# Designing a minibinder against a prophage protein

The target is a prophage protein.

Target sequence: MSKSNLIAFRLPVELQALFNEAVSASGGDKSSWIISAIKEKLNRPESNPDVRMLSLVERLESAAASLIAGKADIPPHAYNEPAIIAVVNQVLSEGIDNGRIIAERINEAGYQTKAGKAWDKDIYSAWKRHKDIAGNLIS

Starting binder sequence: SRQTLNYIIEQIANTRKMMKRSRKMNEANQAAAKKEAAEAKAEKAAAGKGGKGGEDYEFYSVDAPQMDYDEMERRLSKLEENSEIIAKLLN

Modelled complex:
């Protein structure tokens, strides 16, 4: 059995009074309040990898059904540079700077590379080094 | 359409990898949670039953929605079958 991780952080001064009041109003202690807030954030659909995976599968099923039915193919997931940059910047704003995770998030959003392939860590790493891309990514 | 098929095939493999990681993590988390809950109840019982109301906080279970891994495997297998059908249709 793995031990629970200890996480430490400095609470910004401007939040201390509000945090203490919120904890007092909840009837619990600081640790219980924080754990509850973490659980709430993890249960949000956009933060839950299982929910994103289910959404991806639903989109794959829809795309496959359309191709089998012979419907006119409007590739909704072709390379779209501004949209991909927006996805990457959203992930970076979450504090995630991991190429495998970012590539997974781009794939979950349904965008292909220019070559029409799925994204992976290496493709993302090369893509982000282009001058026109790097200048539009947050740091 | 050939590009869309290739994307589907690649994403099926990627999704299987992500699902295996999710399944392992969920199983590990559930086992750890059960062990911690059993140890906490044993310690509470051994320490004397003062009836502390604090542990009775009305905390609703907010576990993340649990994925039905058996159904997901079925859906991925169906997608593989459909991708083979699409490949024949495109040829």
């Amino acid at each position: 059995m793995s031990k629970s991780n200890l996480i430490a952080f400095r609470l910004p001064v401007e939040l201390q009074a509000l945090f203490n009041e919120a904890v007092s109003a909840s009837g619990g202690d600081k640790s219980s309040w924080i754990i509850s807030a973490i659980k709430e954030k993890l249960n949000r659909p956009e933060s839950n990898p299982d929910v994103r995976m289910l959404s991806l599968v639903e989109r794959l099923e829809s795309a496959a059904a359309s191709l089998i039915a012979g419907k006119a193919d409007i590739p909704p997931h072709a390379y779209n540079e501004p949209a991909i940059i927006a996805v990457v910047n959203q992930v970076l704003s979450e504090g995630i700077d991991n190429g495998r995770i970012i590539a997974e998030r781009i794939n979950e959003a349904g965008y292909q590379t220019k070559a029409g392939k799925a994204w992976d860590k290496d493709i993302y790493s090369a893509w982000k080094r282009h001058k026109d891309i790097a200048g539009n990514l947050i740091s | 359409s050939r590009q869309t098929l290739n994307y589907i095939i690649e994403q099926i493999a990627n999704t299987r990898k992500m699902m295996k990681r999710s399944r392992k993590m969920n199983e590990a988390n559930q086992a750890a949670a059960k062990k911690e809950a059993a140890e906490a109840k044993a310690e509470k019982a051994a320490a004397g039953k003062g009836g502390k109301g604090g542990e009775d906080y009305e905390f609703y279970s907010v576990d993340a929605p649990q994925m039905d891994y058996d159904e997901m495997e079925r859906r991925l297998s169906k997608l593989e079958e459909n991708s083979e059908i699409i490949a024949k249709l495109l040829n």

None of these binders has been made or assayed, so all structures and binding effects are computed predictions.

## Trial 1: Ala64 to Leu, Leu79 to Phe, Ile85 to Thr, Ile86 to Lys

Together, these changes to the binder are predicted to impair binding severely. In the starting design, binder Leu79 rests against target Leu60 and Glu61, and binder Ile86 against target Ala64, Leu67 and Ile68. The other two positions only graze the target. The variant cannot be placed reliably, perhaps because lysine brings charge onto a hydrophobic patch. The starting sequence remains the working design.

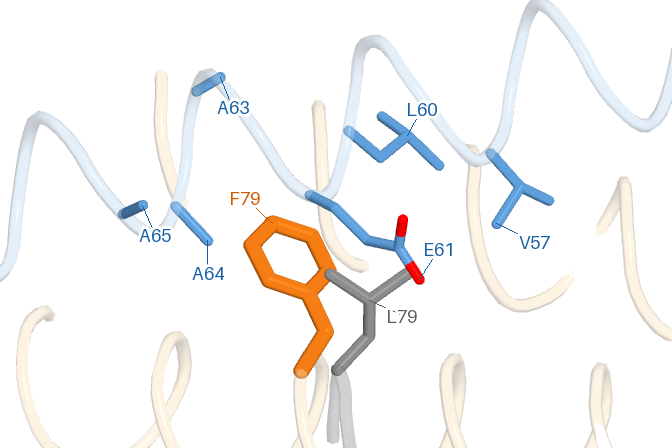
Leu79 to Phe is overlaid on the earlier pose near target Leu60 and Glu61, with the old side chain gray, the new one orange and target residues blue. Only one of the repeated predictions is pictured each time, with dashes for its possible hydrogen bonds; the description keeps to bonds found in a majority of the models.

## Trial 2: Asp63 to Arg

This charge reversal leaves predicted binding about the same. Asp63, on the binder's strand, only brushes target Asn43, and arginine finds no lasting partner, so charge seems to matter little here in this pose. The change is not kept.

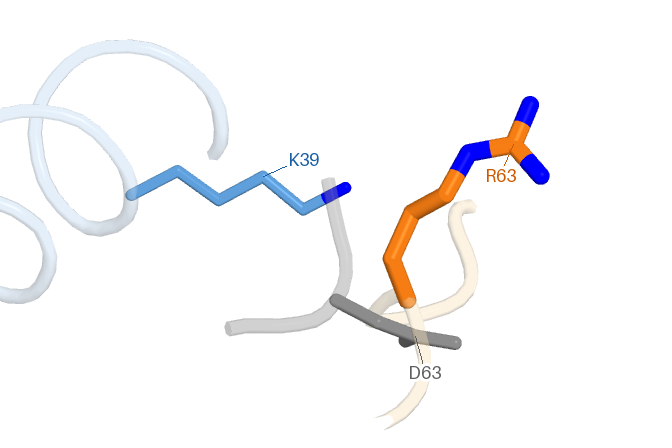
Asp63 to Arg is shown near target Lys39, with the old binder overlaid on the new pose.

## Trial 3: Ile8 to Val, Glu36 to Arg, Asn82 to Leu, Ile86 to Val

The variant is expected to be a much weaker binder and is dropped. Binder Ile8 covers target Ala63 and Ala64, while binder Asn82 and Ile86 share target Ile68. Binder Glu36 is peripheral. Shortening both isoleucines may loosen the hydrophobic fit, though no dependable pose emerges to show this.

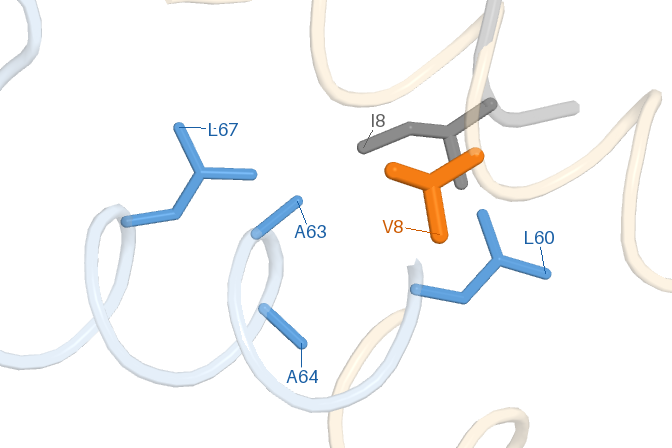
Ile8 to Val is shown with target Leu60, Ala63, Ala64 and Leu67.

## Trial 4: Gln11 to Met, Met19 to Glu, Arg21 to Met, Tyr57 to Met

The modelled interaction gets weaker, and the changes are discarded. In the working design, Gln11 touches target Leu60, Met19 lies against target Met53, Arg21 forms a salt bridge with target Glu104, and Tyr57 is free. The variant's placement is uncertain, but removing the bridge and putting charge beside a methionine are both plausible costs.

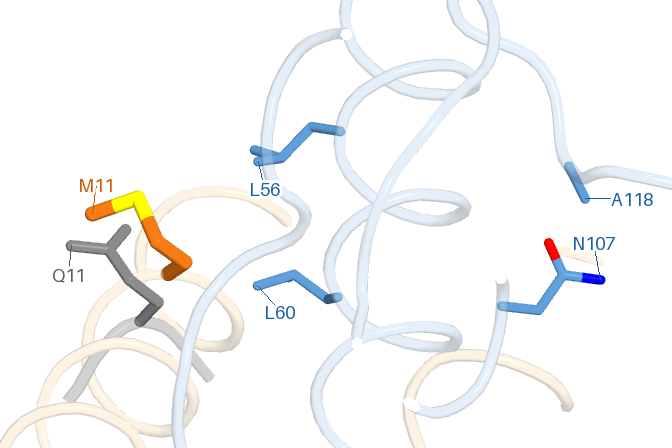
Gln11 to Met is shown with target Leu56, Leu60, Asn107 and Ala118.

## Trial 5: Leu79 to Met

This single change is predicted to weaken binding greatly and is not kept. Leu79, on the binder's second helix, sits against target Leu60 and Glu61, whereas the methionine variant has no reliable pose. Both residues are hydrophobic, so leucine's compact, branched shape probably matters.

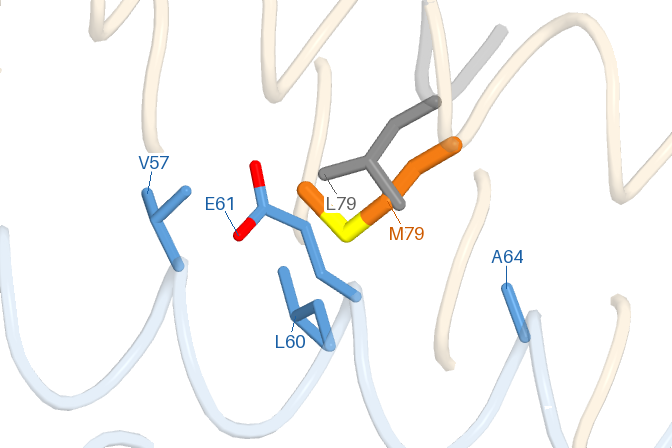
Leu79 to Met is overlaid on the earlier pose beside target Val57, Leu60, Glu61 and Ala64.

## Trial 6: Arg21 to Trp, Tyr57 to Arg, Ala64 to Val, Leu89 to Tyr

This combination is inferior by the score and is set aside. Of the binder residues replaced, only Arg21 has a substantial contact, its salt bridge to target Glu104. Tryptophan cannot supply that charge pairing, but with four changes and an uncertain pose, the cause stays open.

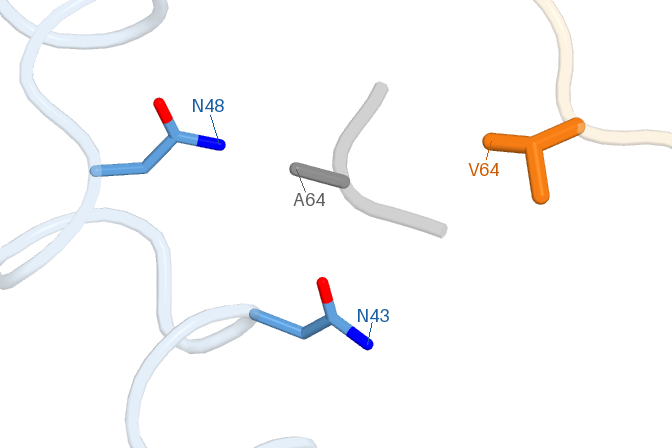
Ala64 to Val is overlaid on the earlier pose near target Asn43 and Asn48.

## Trial 7: Asn14 to Ile, Thr15 to Met, Arg21 to Gln, Ile86 to Phe

These changes are predicted to impair binding sharply, so the working design stands. Its Asn14 skims target Glu104 and Asn107, Thr15 meets target Met53, and Ile86 fits against target Leu67 and Ile68. Larger side chains may crowd these sites, and glutamine gives up the charge of binder Arg21. No trustworthy pose separates these possibilities.

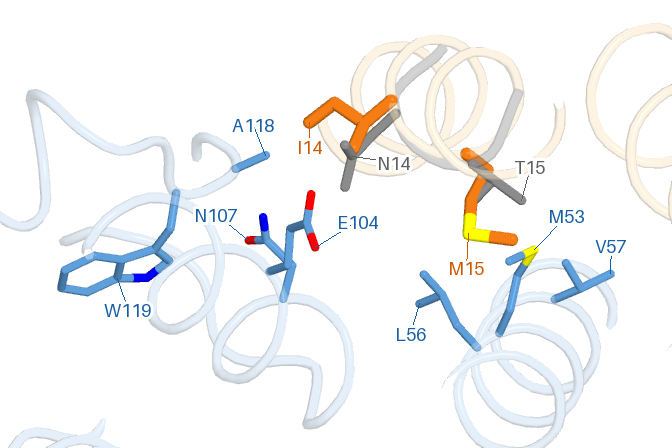
Thr15 to Met and Asn14 to Ile are overlaid on the earlier pose near target Met53, Glu104 and Asn107.

## Trial 8: Glu10 to Gln, Lys35 to Phe, Met72 to Phe, Arg75 to Ser

The modelled interaction gets far weaker, and nothing is carried forward. Binder Glu10 hydrogen-bonds to the backbone of target Ala118, and binder Lys35 has no partner. Binder Met72 and Arg75 both lean on target Val57, with Arg75 also pairing with target Glu61. The variant's pose is unresolved, but serine is too short and uncharged to replace arginine's contacts.

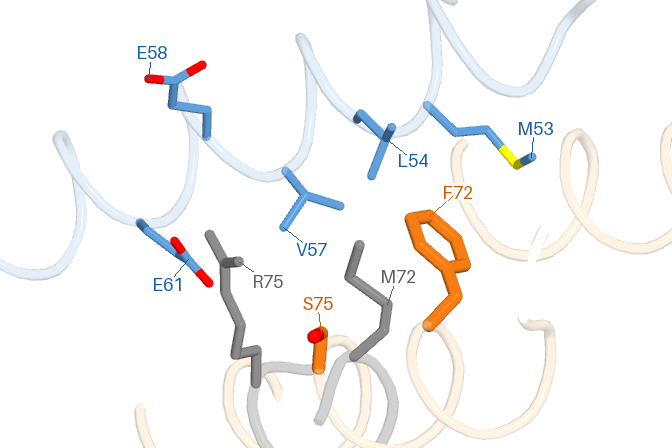
Met72 to Phe and Arg75 to Ser are shown with target Leu54, Val57 and Glu61.

## Trial 9: Thr4 to Ile, Tyr7 to Leu, Lys35 to Glu, Asn82 to Lys

A weaker binder is expected from this set, which is not adopted. Binder Thr4 and Asn82 touch target Leu67 and Ile68, respectively. Binder Tyr7 contacts target Leu60 and Gln112 and hydrogen-bonds to the backbone of target Asn107. Leucine lacks its ring and hydroxyl, a possible cost that the uncertain pose cannot confirm.

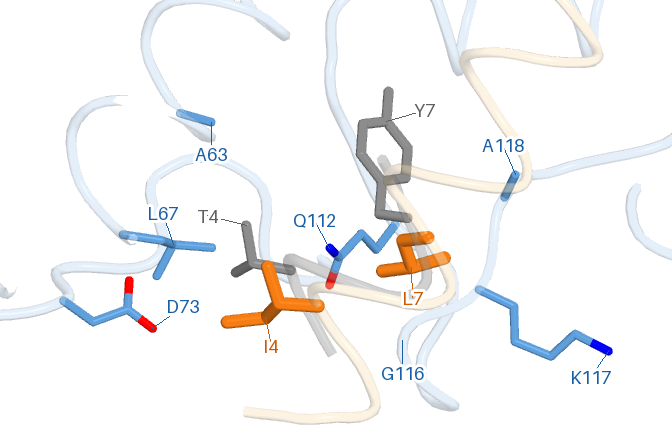
Tyr7 to Leu and Thr4 to Ile are overlaid on the earlier pose near target Leu67, Asp73 and Gln112.

## Trial 10: Asn26 to His, Met67 to Trp, Leu79 to Lys, Ile85 to Val

The group is predicted to weaken binding drastically and is dropped. Binder Met67 nestles against target Asp50, Met53 and Leu54, while binder Asn26 and Ile85 make only glancing contacts. No convincing complex is modelled. Tryptophan may be too bulky, and lysine replaces a leucine already shown to be sensitive.

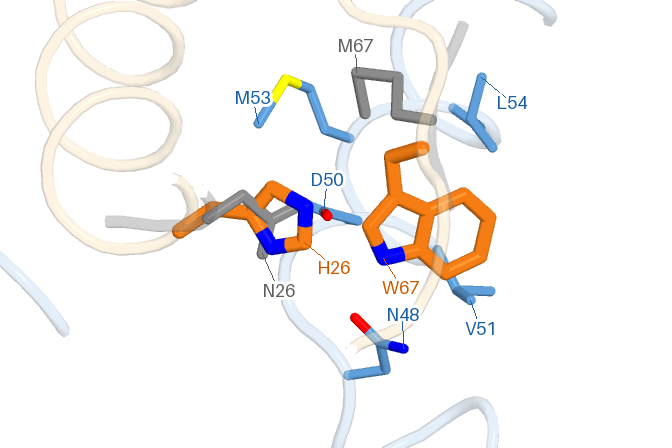
Met67 to Trp and Asn26 to His are overlaid on the earlier pose near target Asp50, Met53 and Leu54.

## Trial 11: Leu79 to Glu

This variant is far inferior by the score and is discarded. It cannot be positioned reliably, but glutamate in place of binder Leu79 would bring negative charge beside target Leu60 and Glu61. Since methionine also fares badly, the site probably needs leucine's shape as well as its nonpolar surface.

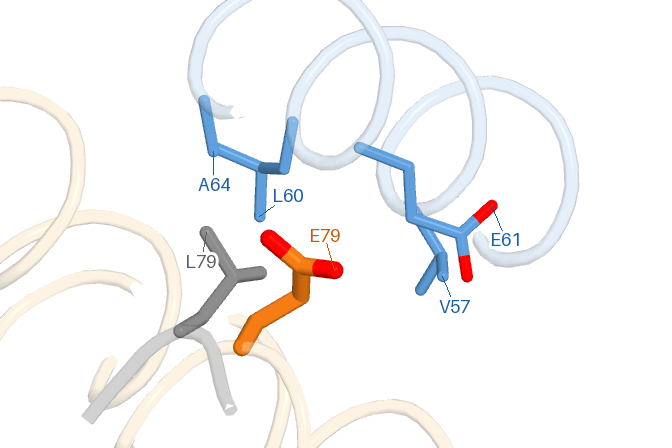
Leu79 to Glu is shown with target Val57, Leu60, Glu61 and Ala64.

## Trial 12: Ala37 to Leu, Asp63 to Arg, Ala64 to Val, Gln66 to Ser

These changes are predicted to improve binding greatly, and all four enter the working design. The old residues have little or no contact with the target. Now the pose shifts, and the binder's strand pairs with the strand near the target's N-terminus.

Binder Val64 forms a backbone hydrogen bond with target Asn5 and rests against target Ile7 and Ile38. Binder Ser66 bonds to the backbones of target Lys3 and Ser4. Binder Arg63 hydrogen-bonds to target Ser4 and lies along target Leu6, which binder Leu37 just reaches. Elsewhere, binder Asn26 and Gln30 engage target Asn5.

Valine's β-branched shape suits a strand, and the pairing plausibly explains the gain. No single change earns the credit, however: Arg63 alone has no clear effect, and Val64 also appears in the weaker variant of trial 6.

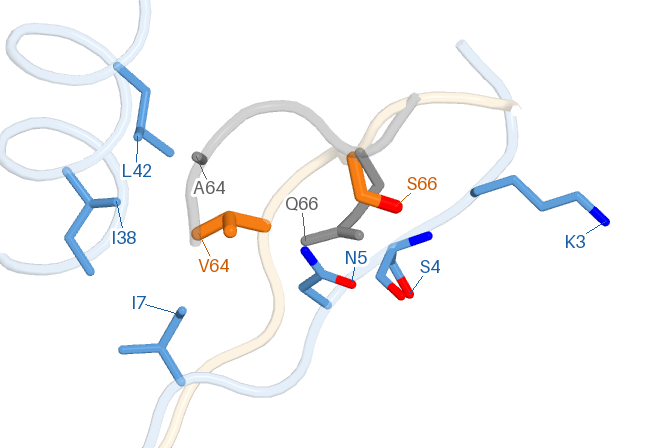
Ala64 to Val and Gln66 to Ser are shown with target Lys3, Ser4, Asn5, Ile7 and Ile38, with the old binder overlaid on the new pose.

## Trial 13: Lys78 to Arg

Predicted binding is essentially unchanged, and the working design keeps its lysine. Neither side chain makes steady contact with the target from this position on the second helix. Binder Thr4 and Tyr7 lose some contacts, with no evident cost.

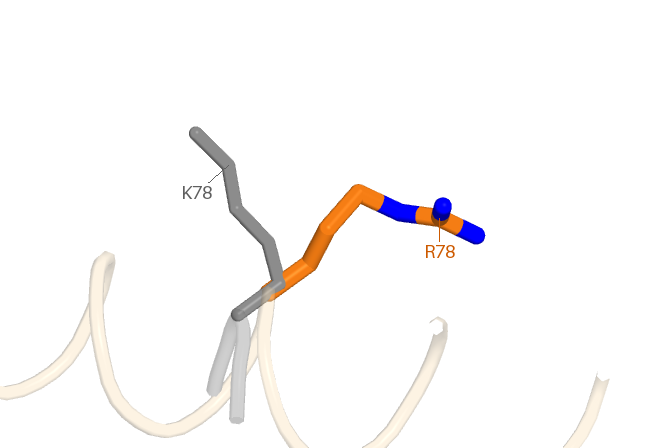
Lys78 to Arg is shown, with no target residue close enough to draw.

## Trial 14: Gln3 to Ala, Glu58 to Asn, Phe59 to Ala, Tyr69 to Glu

The modelled interaction gets weaker, so these changes are left behind. Binder Phe59 spans target Ala8, Phe9 and Arg10, a surface alanine hardly reaches. Binder Asn58 keeps the backbone bond to target Leu11 but loses glutamate's contact with target Gln16. The faint contacts at binder positions 3 and 69 vanish. Losing the aromatic ring is a likely contributor, though it is not tested alone.

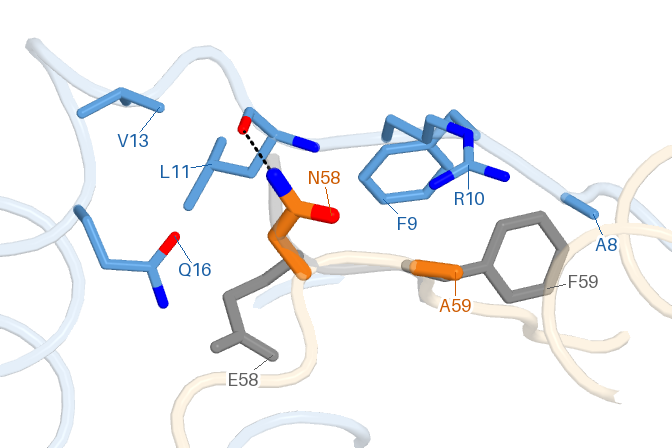
Glu58 to Asn and Phe59 to Ala are shown with target Ala8, Phe9, Arg10, Leu11 and Gln16.

## Trial 15: Gln3 to Leu, Ile8 to Glu, Ala33 to Ile, Leu37 to Asn

The result is expected to be a far weaker binder and is not kept. In the working design, Ile8 covers target Ala63 and Ala64, while Ala33 and, more lightly, Leu37 touch target Leu6. Charged or polar replacements may suit these nonpolar surfaces poorly, but the variant's pose is too uncertain to tell.

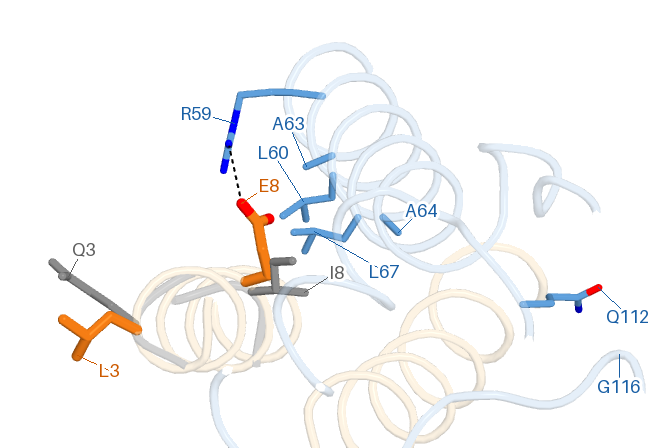
Ile8 to Glu and Gln3 to Leu are shown with target Ala63, Ala64, Leu67 and Gln112.

## Trial 16: Gln11 to Leu

This change is predicted to impair binding, and glutamine stays. Binder Gln11 lies against target Leu56 and Leu60. Leucine keeps Leu60 but trades Leu56 for target Asn107 and Ala118. Meanwhile, binder Thr4, Ile8 and Thr15 lose contact with target Leu67, Ala64 and Met53, respectively. A hydrophobic replacement may therefore unsettle the seating of the first helix.

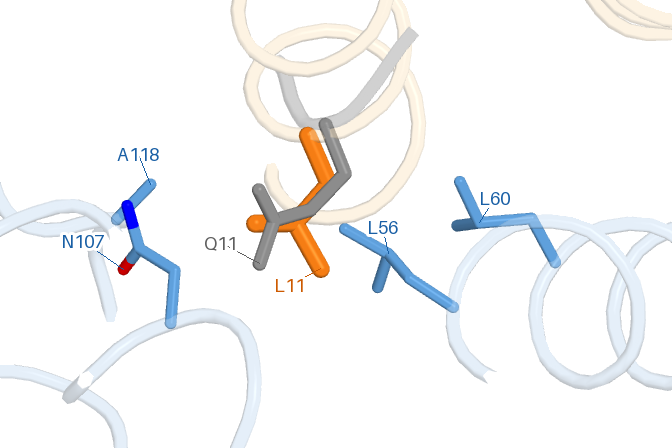
Gln11 to Leu is shown with target Leu56, Leu60, Asn107 and Ala118.

## Trial 17: Tyr57 to Arg

Arginine here is predicted to strengthen binding and joins the working design. Tyr57, in the loop before the binder's strand, touches and hydrogen-bonds to target Arg10. Arg57 bonds to that residue through its backbone and also reaches target Leu11, while binder Leu37 settles against target Leu6.

The gain may come from a closer fit along the target strand, since two arginines offer no charge attraction. The same change appears in the weaker variant of trial 6, but among other changes and before the pose shift.

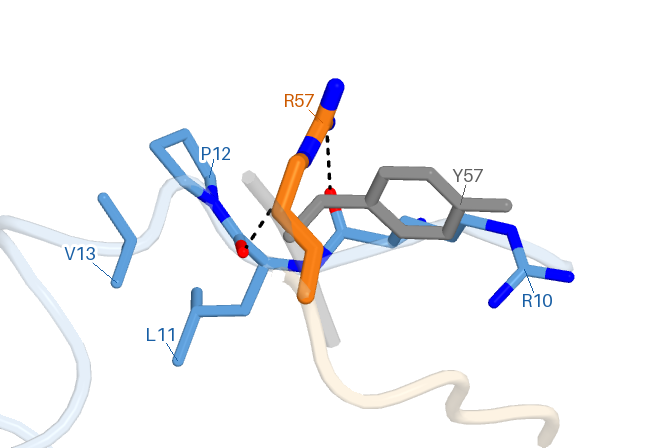
Tyr57 to Arg is shown with target Arg10, Leu11, Pro12 and Val13.

## Trial 18: Ser1 to Tyr, Gln3 to His, Arg21 to Met, Phe59 to Tyr

This set is predicted to weaken binding markedly and is not adopted. Binder Tyr1 exchanges serine's hydrogen bonds to target Asp73 for contact with target Leu67 and Lys71. Binder Met21 loses the salt bridge to target Glu104, and His3 finds no partner. Binder Tyr59 retains phenylalanine's contacts, although binder Arg57 loses its bond to target Arg10. The missing polar interactions are plausible causes.

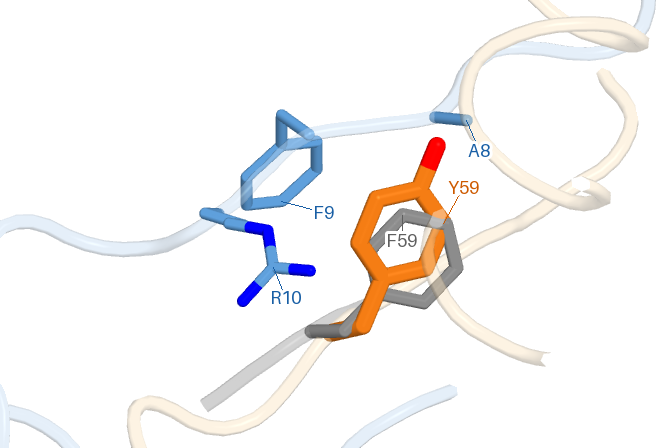
Phe59 to Tyr is shown with target Ala8, Phe9 and Arg10, with the old binder overlaid on the new pose.

## The final design

The best design comes from trial 17 and carries Ala37 to Leu, Tyr57 to Arg, Asp63 to Arg, Ala64 to Val and Gln66 to Ser. It is expected to be a much stronger binder than the start, and its interface is modelled with confidence.

Final binder sequence: SRQTLNYIIEQIANTRKMMKRSRKMNEANQAAAKKELAEAKAEKAAAGKGGKGGEDREFYSVRVPSMDYDEMERRLSKLEENSEIIAKLLN

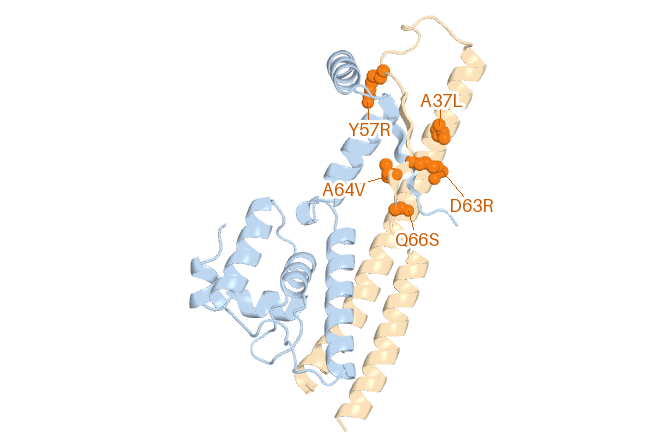
The final complex is shown with the target pale blue, the binder pale orange and the side chains that differ from the start as orange spheres.

## What this target wants from a binder

The predictions favor a binder that grips two surfaces. Along target residues 3 to 11, they favor backbone pairing by binder Glu58, Tyr60, Val62, Val64 and Ser66. Aromatic side chains at binder positions 59 and 60 and valines at 62 and 64 cover the neighboring surface, with arginine preferred to tyrosine at 57.

On the target helix bearing Met53, Val57, Leu60 and Leu67, the predictions favor closely fitted hydrophobic residues: binder Ile8, Met67, Met72, Ile86 and especially Leu79. Around them, binder Ser1 hydrogen-bonds to target Asp73, and binder Arg21 and Arg75 pair with target Glu104 and Glu61.

The clearest changes to avoid are methionine or glutamate at binder position 79 and leucine at 11, each tested alone. Combined changes also suggest, less firmly, avoiding charge on the hydrophobic patches, loss of either salt bridge, and removal of the ring at binder position 59.